The target is a PilZ domain protein from Kurthia. Its site combines a helix near the C-terminus, where hydrophobic side chains lie among arginines and lysines, with neighboring loops, including stretches near both ends of the chain.

Target sequence: MEYKRSESFRHILIKPVDVQYSCNVDQQVALTRTGKMLDISPSGMSLLVTKQLTDEEKEYPLLLSFCLYKQTIESQGAIRWERFHPEGYQYGIEMVESTQLENIIVSELKQRRRQEVLDAKKGTF

The starting design, a 78-residue helical minibinder: SPLLEKIARERKEVMEEIDKADLPEDDKEIARRFADISVADILRFMRENPGASLEEYLAKIDRNINQAYQFLQLFKMN

Backbone model:
Amino acid sequence: MEYKRSESFRHILIKPVDVQYSCNVDQQVALTRTGKMLDISPSGMSLLVTKQLTDEEKEYPLLLSFCLYKQTIESQGAIRWERFHPEGYQYGIEMVESTQLENIIVSELKQRRRQEVLDAKKGTF
Amino acid sequence: SPLLEKIARERKEVMEEIDKADLPEDDKEIARRFADISVADILRFMRENPGASLEEYLAKIDRNINQAYQFLQLFKMN
């Protein structure tokens, strides 16, 4: 039975991850802001923010910095969709294709998930 | 009940996929543990939400079982 499965399934995060993001419009990088990563795959994420991005800001890649386990990951991503959310705005982001970045994301997610299972065994989950 | 039978079947299928995976036994044990956590959360949801619709129960089952498969897929990736 394979309904509901997909080859590039996004990992829904039990605890949201803080993401530092900034817009680079007209070669000027705005101040860094903090949003929340709600899900992630090796090639993308969805990001919840409180301030709606302008149409112009949506046309440029976001500069992103986040930590899934212990390593800070820096990447760029293009906004692919926007959705209203009770706490603000949710953006679907496709990260710039990079085998090295994808491998780092997978490694950090494995360690994060392993730790989540170990914490549940100890009753912290 | 048909829902409990579906949950048991979905759990069995994911456990079979874990057993077949080319992974160290320690990783398989972690994946099995996560699948059981995911199933227990379905059962908790059903217990705490007796008025939920069939569609809501099915969506919860699908989401949690997909998370268990996604966990296994993550460990199969290098």
């Amino acid at each position: 039975m394979e309904y509901k499965r997909s080859e590039s399934f996004r990992h829904i995060l039990i605890k949201p991850v803080d993401v530092q993001y900034s817009c680079n419009v007209d070669q000027q990088v705005a101040l860094t802001r903090t949003g929340k990563m709600l899900d992630i795959s090796p090639s993308g994420m969805s990001l919840l923010v409180t301030k709606q991005l302008t149409d112009e800001e949506k046309e440029y890649p976001l500069l992103l910095s986040f930590c899934l386990y212990k390593q800070t990951i820096e990447s760029q991503g293009a906004i692919r969709w926007e959705r209203f959310h009770p706490e603000g705005y949710q953006y679907g982001i496709e990260m710039v294709e990079s085998t090295q970045l994808e491998n780092i994301i997978v490694s950090e997610l494995k360690q994060r998930r392993r730790q989540e299972v170990l914490d549940a065994k100890k009753g912290t989950f | 009940s048909p829902l409990l039978e579906k949950i048991a079947r979905e759990r069995k299928e994911v456990m079979e996929e874990i057993d077949k995976a080319d992974l160290p036994e320690d990783d398989k044990e972690i994946a099995r543990r996560f699948a059981d956590i995911s199933v227990a959360d379905i059962l908790r949801f059903m217990r705490e939400n007796p008025g939920a619709s069939l569609e809501e129960y099915l969506a919860k089952i699908d989401r949690n079982i997909n998370q268990a498969y996604q966990f296994l897929q993550l460990f199969k990736m290098n």

The binder faces the site with its second and third helices. All structures and outcomes described here are computed predictions, and none was measured in an experiment.

## Mutant 1: I37R and Y69F

Problem: What happens when the starting binder takes I37R in helix 2 and Y69F in helix 3?

Solution: The pair is predicted to be harmful and is dropped. Binder I37 rests against target A120, while Y69 has no stable partner. The mutant cannot be placed reliably on the target. A charge at a nonpolar contact is a plausible cause, but the two substitutions are not tested separately.

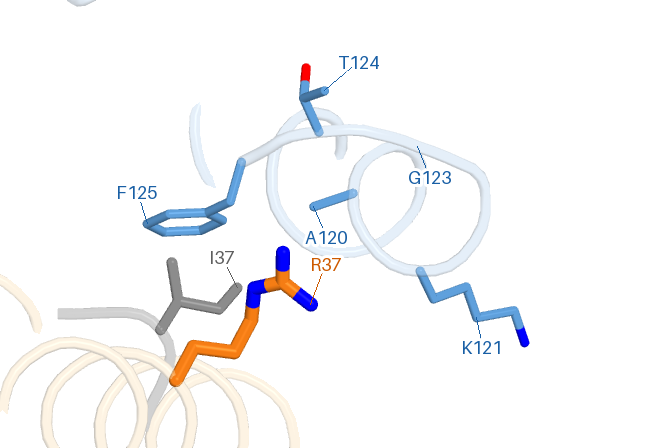
I37R near target A120, T124 and F125, with the old side chain gray, the new one orange and target residues blue. The close-ups each come from a single predicted structure, whose polar contacts are dashed; the description keeps to bonds found in a majority of the models.

## Mutant 2: Q70M

Problem: Q70M trades an amide in helix 3 for a thioether. How does the design respond?

Solution: This substitution is predicted to be helpful, giving a new best design so far. Glutamine touches target F9 and hydrogen-bonds to the R10 backbone, whereas methionine lies along F9, R10 and H11. The binder shifts, bringing its I37 onto target V117 and its Q67 onto target I12, with a backbone hydrogen bond. A nonpolar residue may let helix 3 settle better against this loop.

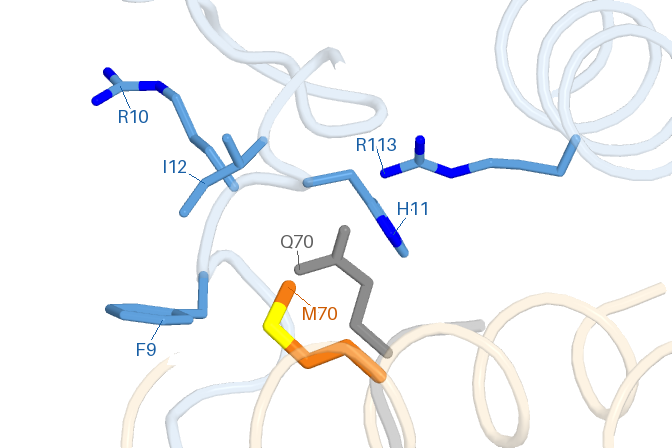
Q70M beside target F9, R10, H11 and I12.

## Mutant 3: E13M and F34M

Problem: What comes of two more methionines, E13M in helix 1 and F34M in helix 2?

Solution: Together they are predicted to be very harmful, and neither is kept. Binder E13 has no lasting contact, but F34 leans on target V117, and no dependable complex emerges after the change. Flexible methionine may be a poor replacement for the flat ring, though E13M could share the blame.

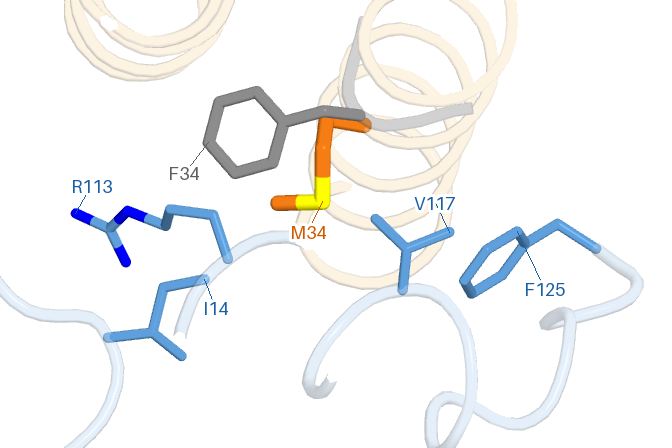
F34M among target I14, R113, V117 and F125.

## Mutant 4: D27A

Problem: D27A trims a helix 2 aspartate to a methyl group. What is the effect?

Solution: The predicted effect is very harmful, so aspartate stays. Binder D27 forms a salt bridge with target R114, which alanine cannot do, and the mutant's placement becomes uncertain. The charge pair probably helps position helix 2.

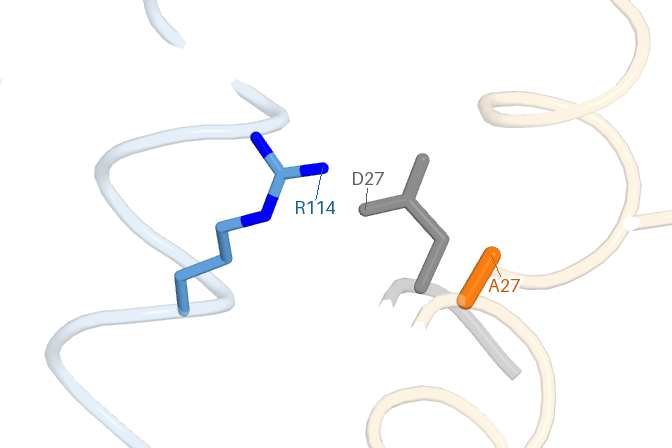
D27A next to target R114.

## Mutant 5: F75E

Problem: How does F75E, an acid in place of a ring in helix 3, fare?

Solution: It is predicted to be harmful and is set aside. Binder F75 lies against target R114. Glutamate makes a salt bridge with that arginine and touches target K110, while binder Q67 gains a hydrogen bond to target R113. These additions apparently do not repay the loss of a ring that can cover part of a long basic side chain.

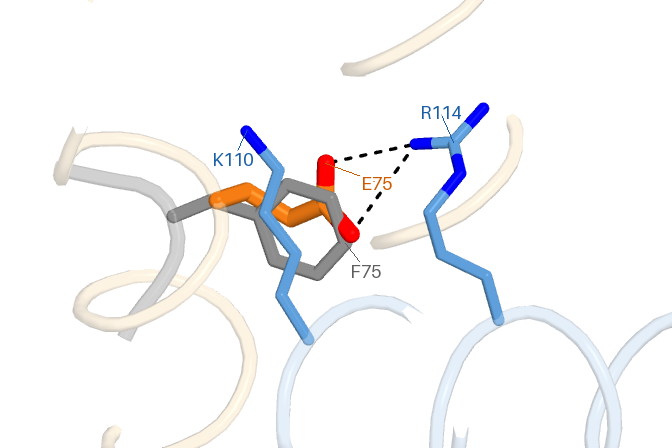
F75E with target K110 and R114.

## Mutant 6: E10D

Problem: What does shortening an acid in helix 1, through E10D, do?

Solution: The change is predicted to be harmless, but brings no gain and is not adopted. Neither side chain holds a contact with the target, and the charge is unchanged.

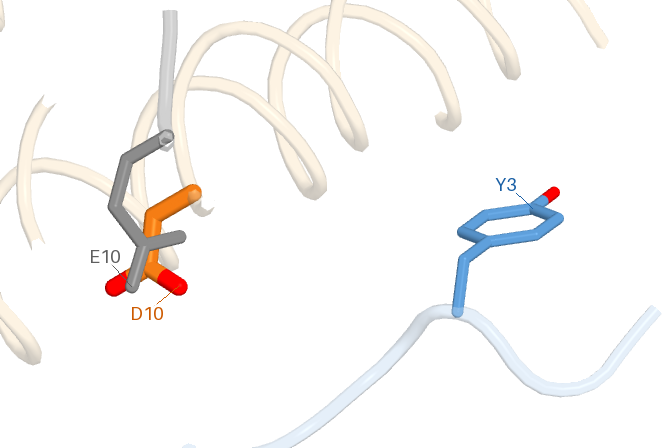
E10D shown with target Y3.

## Mutant 7: E10V and Q67Y

Problem: What follows from combining E10V in helix 1 with Q67Y in helix 3?

Solution: The combination is predicted to be very harmful and is discarded. Binder E10 is outside the interface, whereas Q67 touches target I12 and hydrogen-bonds to its backbone. The mutant has no trustworthy docked arrangement. Tyrosine may be too bulky to take over the amide's role, although valine, a poor helix former, could also contribute.

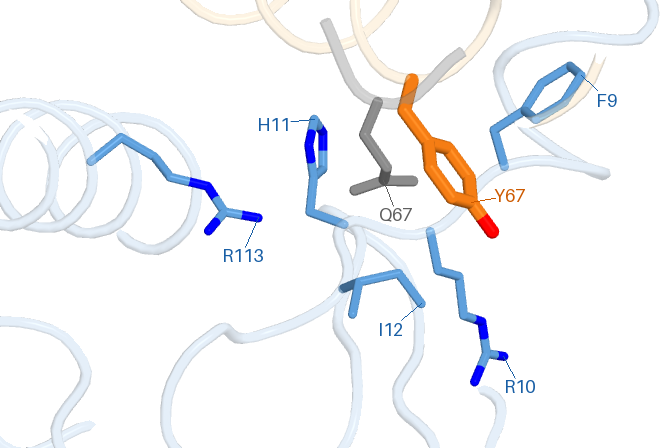
Q67Y near target R10, H11, I12 and R113.

## Mutant 8: S38M

Problem: S38M lengthens a small polar residue in helix 2. Does it matter?

Solution: It comes out as harmless in the prediction, without an advantage, so serine remains. Neither residue steadily engages the target. Binder F34 gains contact with target R113 while binder F75 loses target R114, changes that may offset each other.

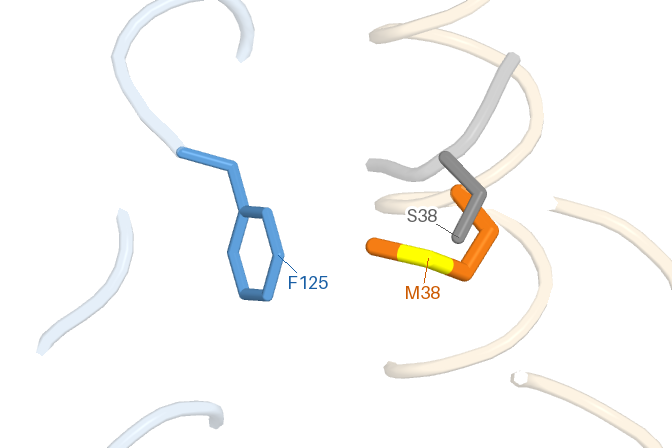
S38M shown with target F125.

## Mutant 9: A40G

Problem: How does helix 2 take the loss of a methyl group in A40G?

Solution: The prediction is a harmless change with no benefit, and alanine is retained. Neither residue has a persistent target contact here. Glycine often destabilizes helices, but no such cost is evident.

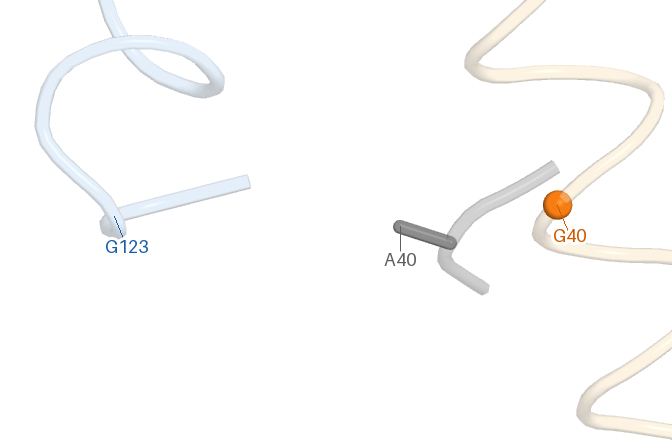
A40G near target G123.

## Mutant 10: I30L

Problem: I30L swaps one isomer for another in helix 2. What is the outcome?

Solution: The swap is predicted to be very helpful and joins Q70M in the best design so far. Both isomers touch target R114 and V117. Elsewhere, binder F34 reaches target R113, and binder Q67 adds contact with target H11 and a hydrogen bond to R113. Leucine branches farther from the backbone and favors helices more, which may seat the whole interface better.

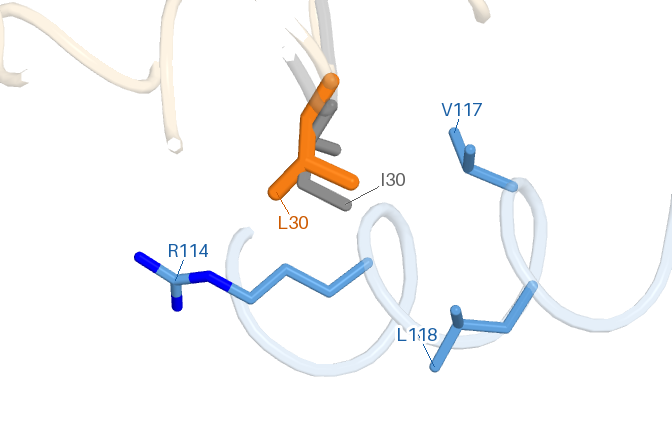
I30L against target R114, V117 and L118.

## Mutant 11: M70Q

Problem: With L30 in place, what happens when M70Q restores the binder's original glutamine?

Solution: The reversal is predicted to be very harmful and is not kept. Methionine here spans target Y3, F9, R10 and H11, while glutamine retains only H11. The binder moves: its N66 leaves target R5, and its Q67 loses both target H11 and a hydrogen bond to the R10 backbone. As mutant 2 suggests, this polar amide seems to disturb the seating of helix 3.

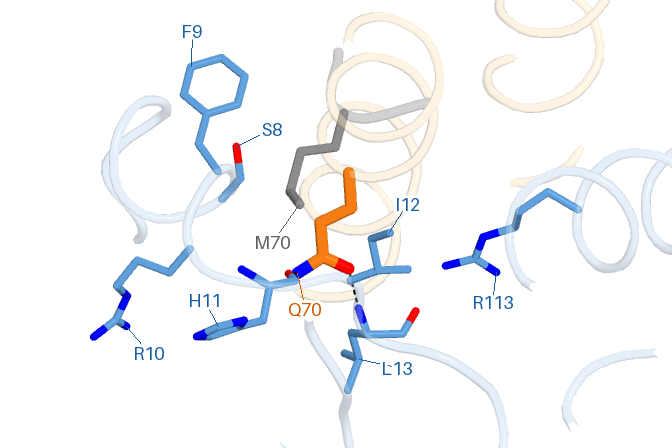
M70Q beside target F9, R10, H11 and I12.

## Mutant 12: I37L and M70A

Problem: What results from I37L in helix 2 together with M70A in helix 3?

Solution: The two are predicted to be helpful, and both enter the best design so far. Where I37 meets only target A120, leucine also reaches T124 and F125. Alanine merely grazes target R10 and H11, and neighboring binder residues lose their contacts with target Y3 and R5. The added packing on the target's tail may outweigh those losses, or position 70 may simply not need bulk. Neither substitution can be credited alone.

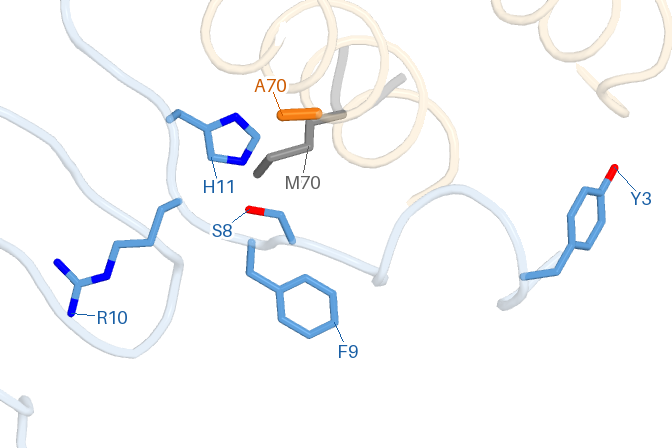
M70A with target Y3, F9, R10 and H11.

## Mutant 13: Y69W

Problem: Y69W enlarges an aromatic residue in helix 3. How does it compare?

Solution: Tryptophan is predicted to be harmless but no better, and is not carried forward. Tyrosine has no stable partner, while the larger ring meets target Y3, K4 and F9. This end of the target may be too mobile to reward extra contact.

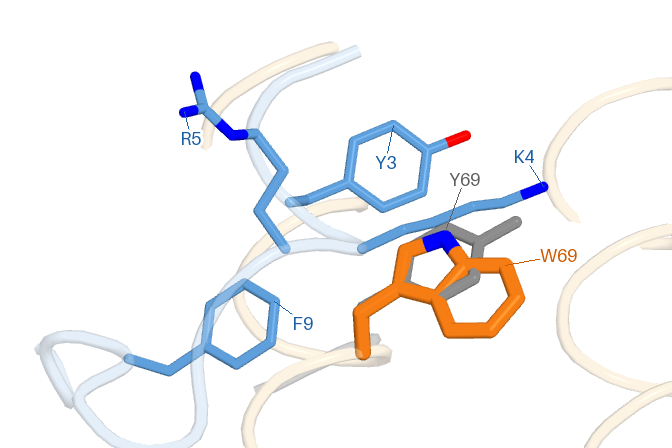
Y69W near target Y3, K4, R5 and F9.

## Mutant 14: R33L

Problem: What does R33L, which removes a charge from helix 2, bring?

Solution: A harmful result is predicted, so arginine stays. Binder R33 lies on target V117 and hydrogen-bonds to its backbone. Leucine touches target V117 and K121 but cannot make that bond, and binder F34 loses target R113. Arginine's polar tip seems to supply something that packing alone does not.

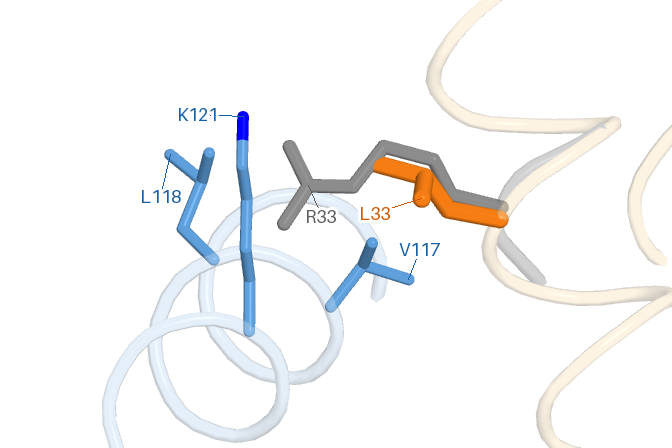
R33L beside target V117, L118 and K121.

## Mutant 15: E13W and E17I

Problem: How does the design fare when E13W and E17I make helix 1 more hydrophobic?

Solution: This mutant is predicted to be very harmful and is rejected. Neither glutamate holds the target, nor does W13, and I17 only brushes target M1. Some contacts appear elsewhere, but the salt bridge from binder D27 to target R114 breaks, and binder L30 and F71 both leave target V117. The effect looks indirect, perhaps through altered helix packing or less negative charge near a basic site.

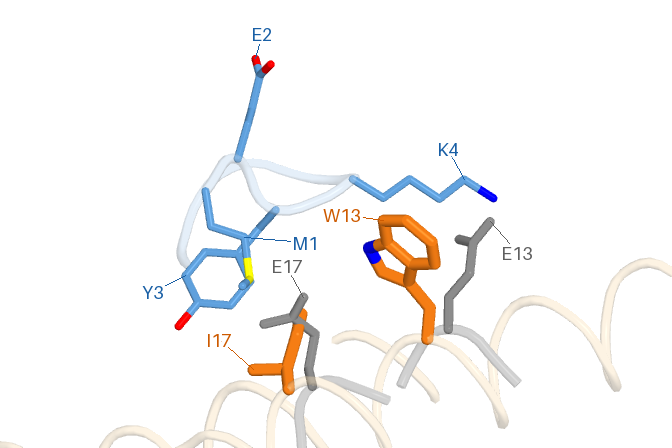
E13W and E17I with target M1, E2, Y3 and K4.

## Mutant 16: F71E

Problem: F71E puts an acid into helix 3. What is the consequence?

Solution: It is predicted to be very harmful, and phenylalanine is kept. Binder F71 covers target R113 and V117, and with glutamate the complex cannot be modelled with confidence. Despite the nearby arginine, this spot probably needs a nonpolar surface.

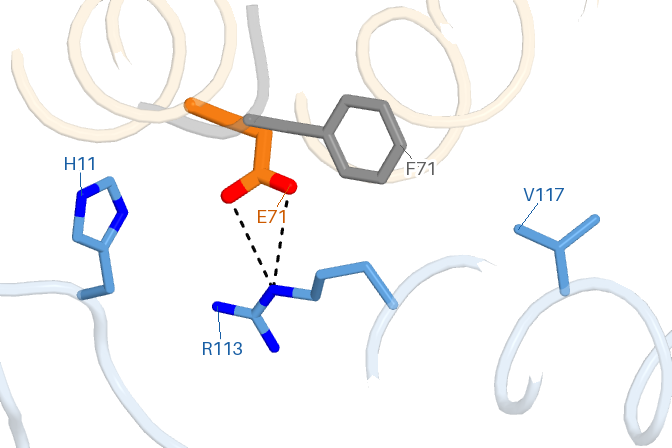
F71E among target H11, R113 and V117.

## Mutant 17: E17W and L30F

Problem: What is the effect of E17W in helix 1 combined with L30F in helix 2?

Solution: The prediction finds them harmful, and both are dropped. Unlike glutamate, W17 reaches target E2. Binder F30 keeps leucine's contacts with target R114 and V117 and adds L118, while binder L37 gains V117. These contacts do not explain the decline, and either substitution could be responsible.

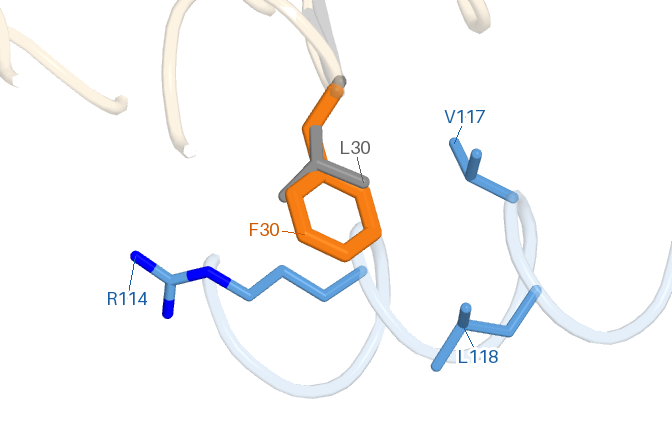
L30F against target R114, V117 and L118.

## The best design

Mutant 12 is the best overall. It differs from the start by I30L, I37L and Q70A, is predicted to be far better, and has a confidently modelled interface.

Final sequence: SPLLEKIARERKEVMEEIDKADLPEDDKELARRFADLSVADILRFMRENPGASLEEYLAKIDRNINQAYAFLQLFKMN

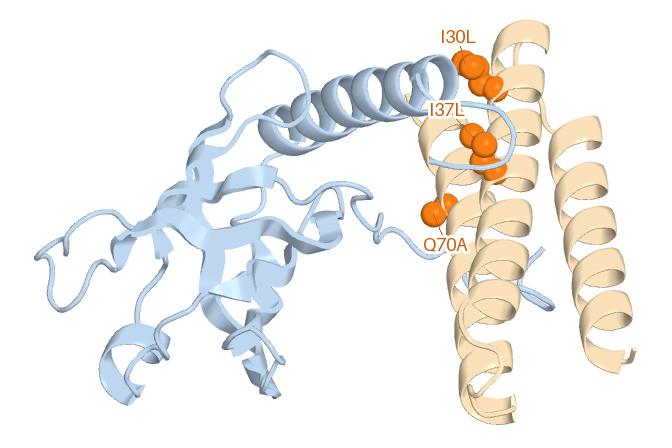
The whole final complex, with the target pale blue, the binder pale orange and side chains that differ from the start as orange spheres.

## What this target wants

The predictions favor a nonpolar binder face along the target helix, covering V117 and the long side chains of K110, R113 and R114. Leucine at binder position 30 and phenylalanines at 71 and 75 have direct support, while the evidence for F34 comes from a paired change. Binder L74 and M77 extend this face toward target V106 but are untested. Leucine at 37 reaches the target's tail and is favored together with alanine at 70, a position where methionine also outperforms glutamine.

They also favor a few well-placed polar groups: binder D27 paired with target R114, binder R33 bonded to the backbone of target V117, and probably binder Q67 bonded to the target's R10 and I12 backbone and to R113.

They disfavor acids in place of the interface phenylalanines, even where a salt bridge forms, and glutamine at 70. With less certainty, because the substitutions come in pairs, they argue against arginine at 37, aromatic rings at 30 or 67, and hydrophobic replacements for the helix 1 glutamates at 10, 13 and 17. Extra contact with the target's extreme N-terminus brings no predicted advantage by itself.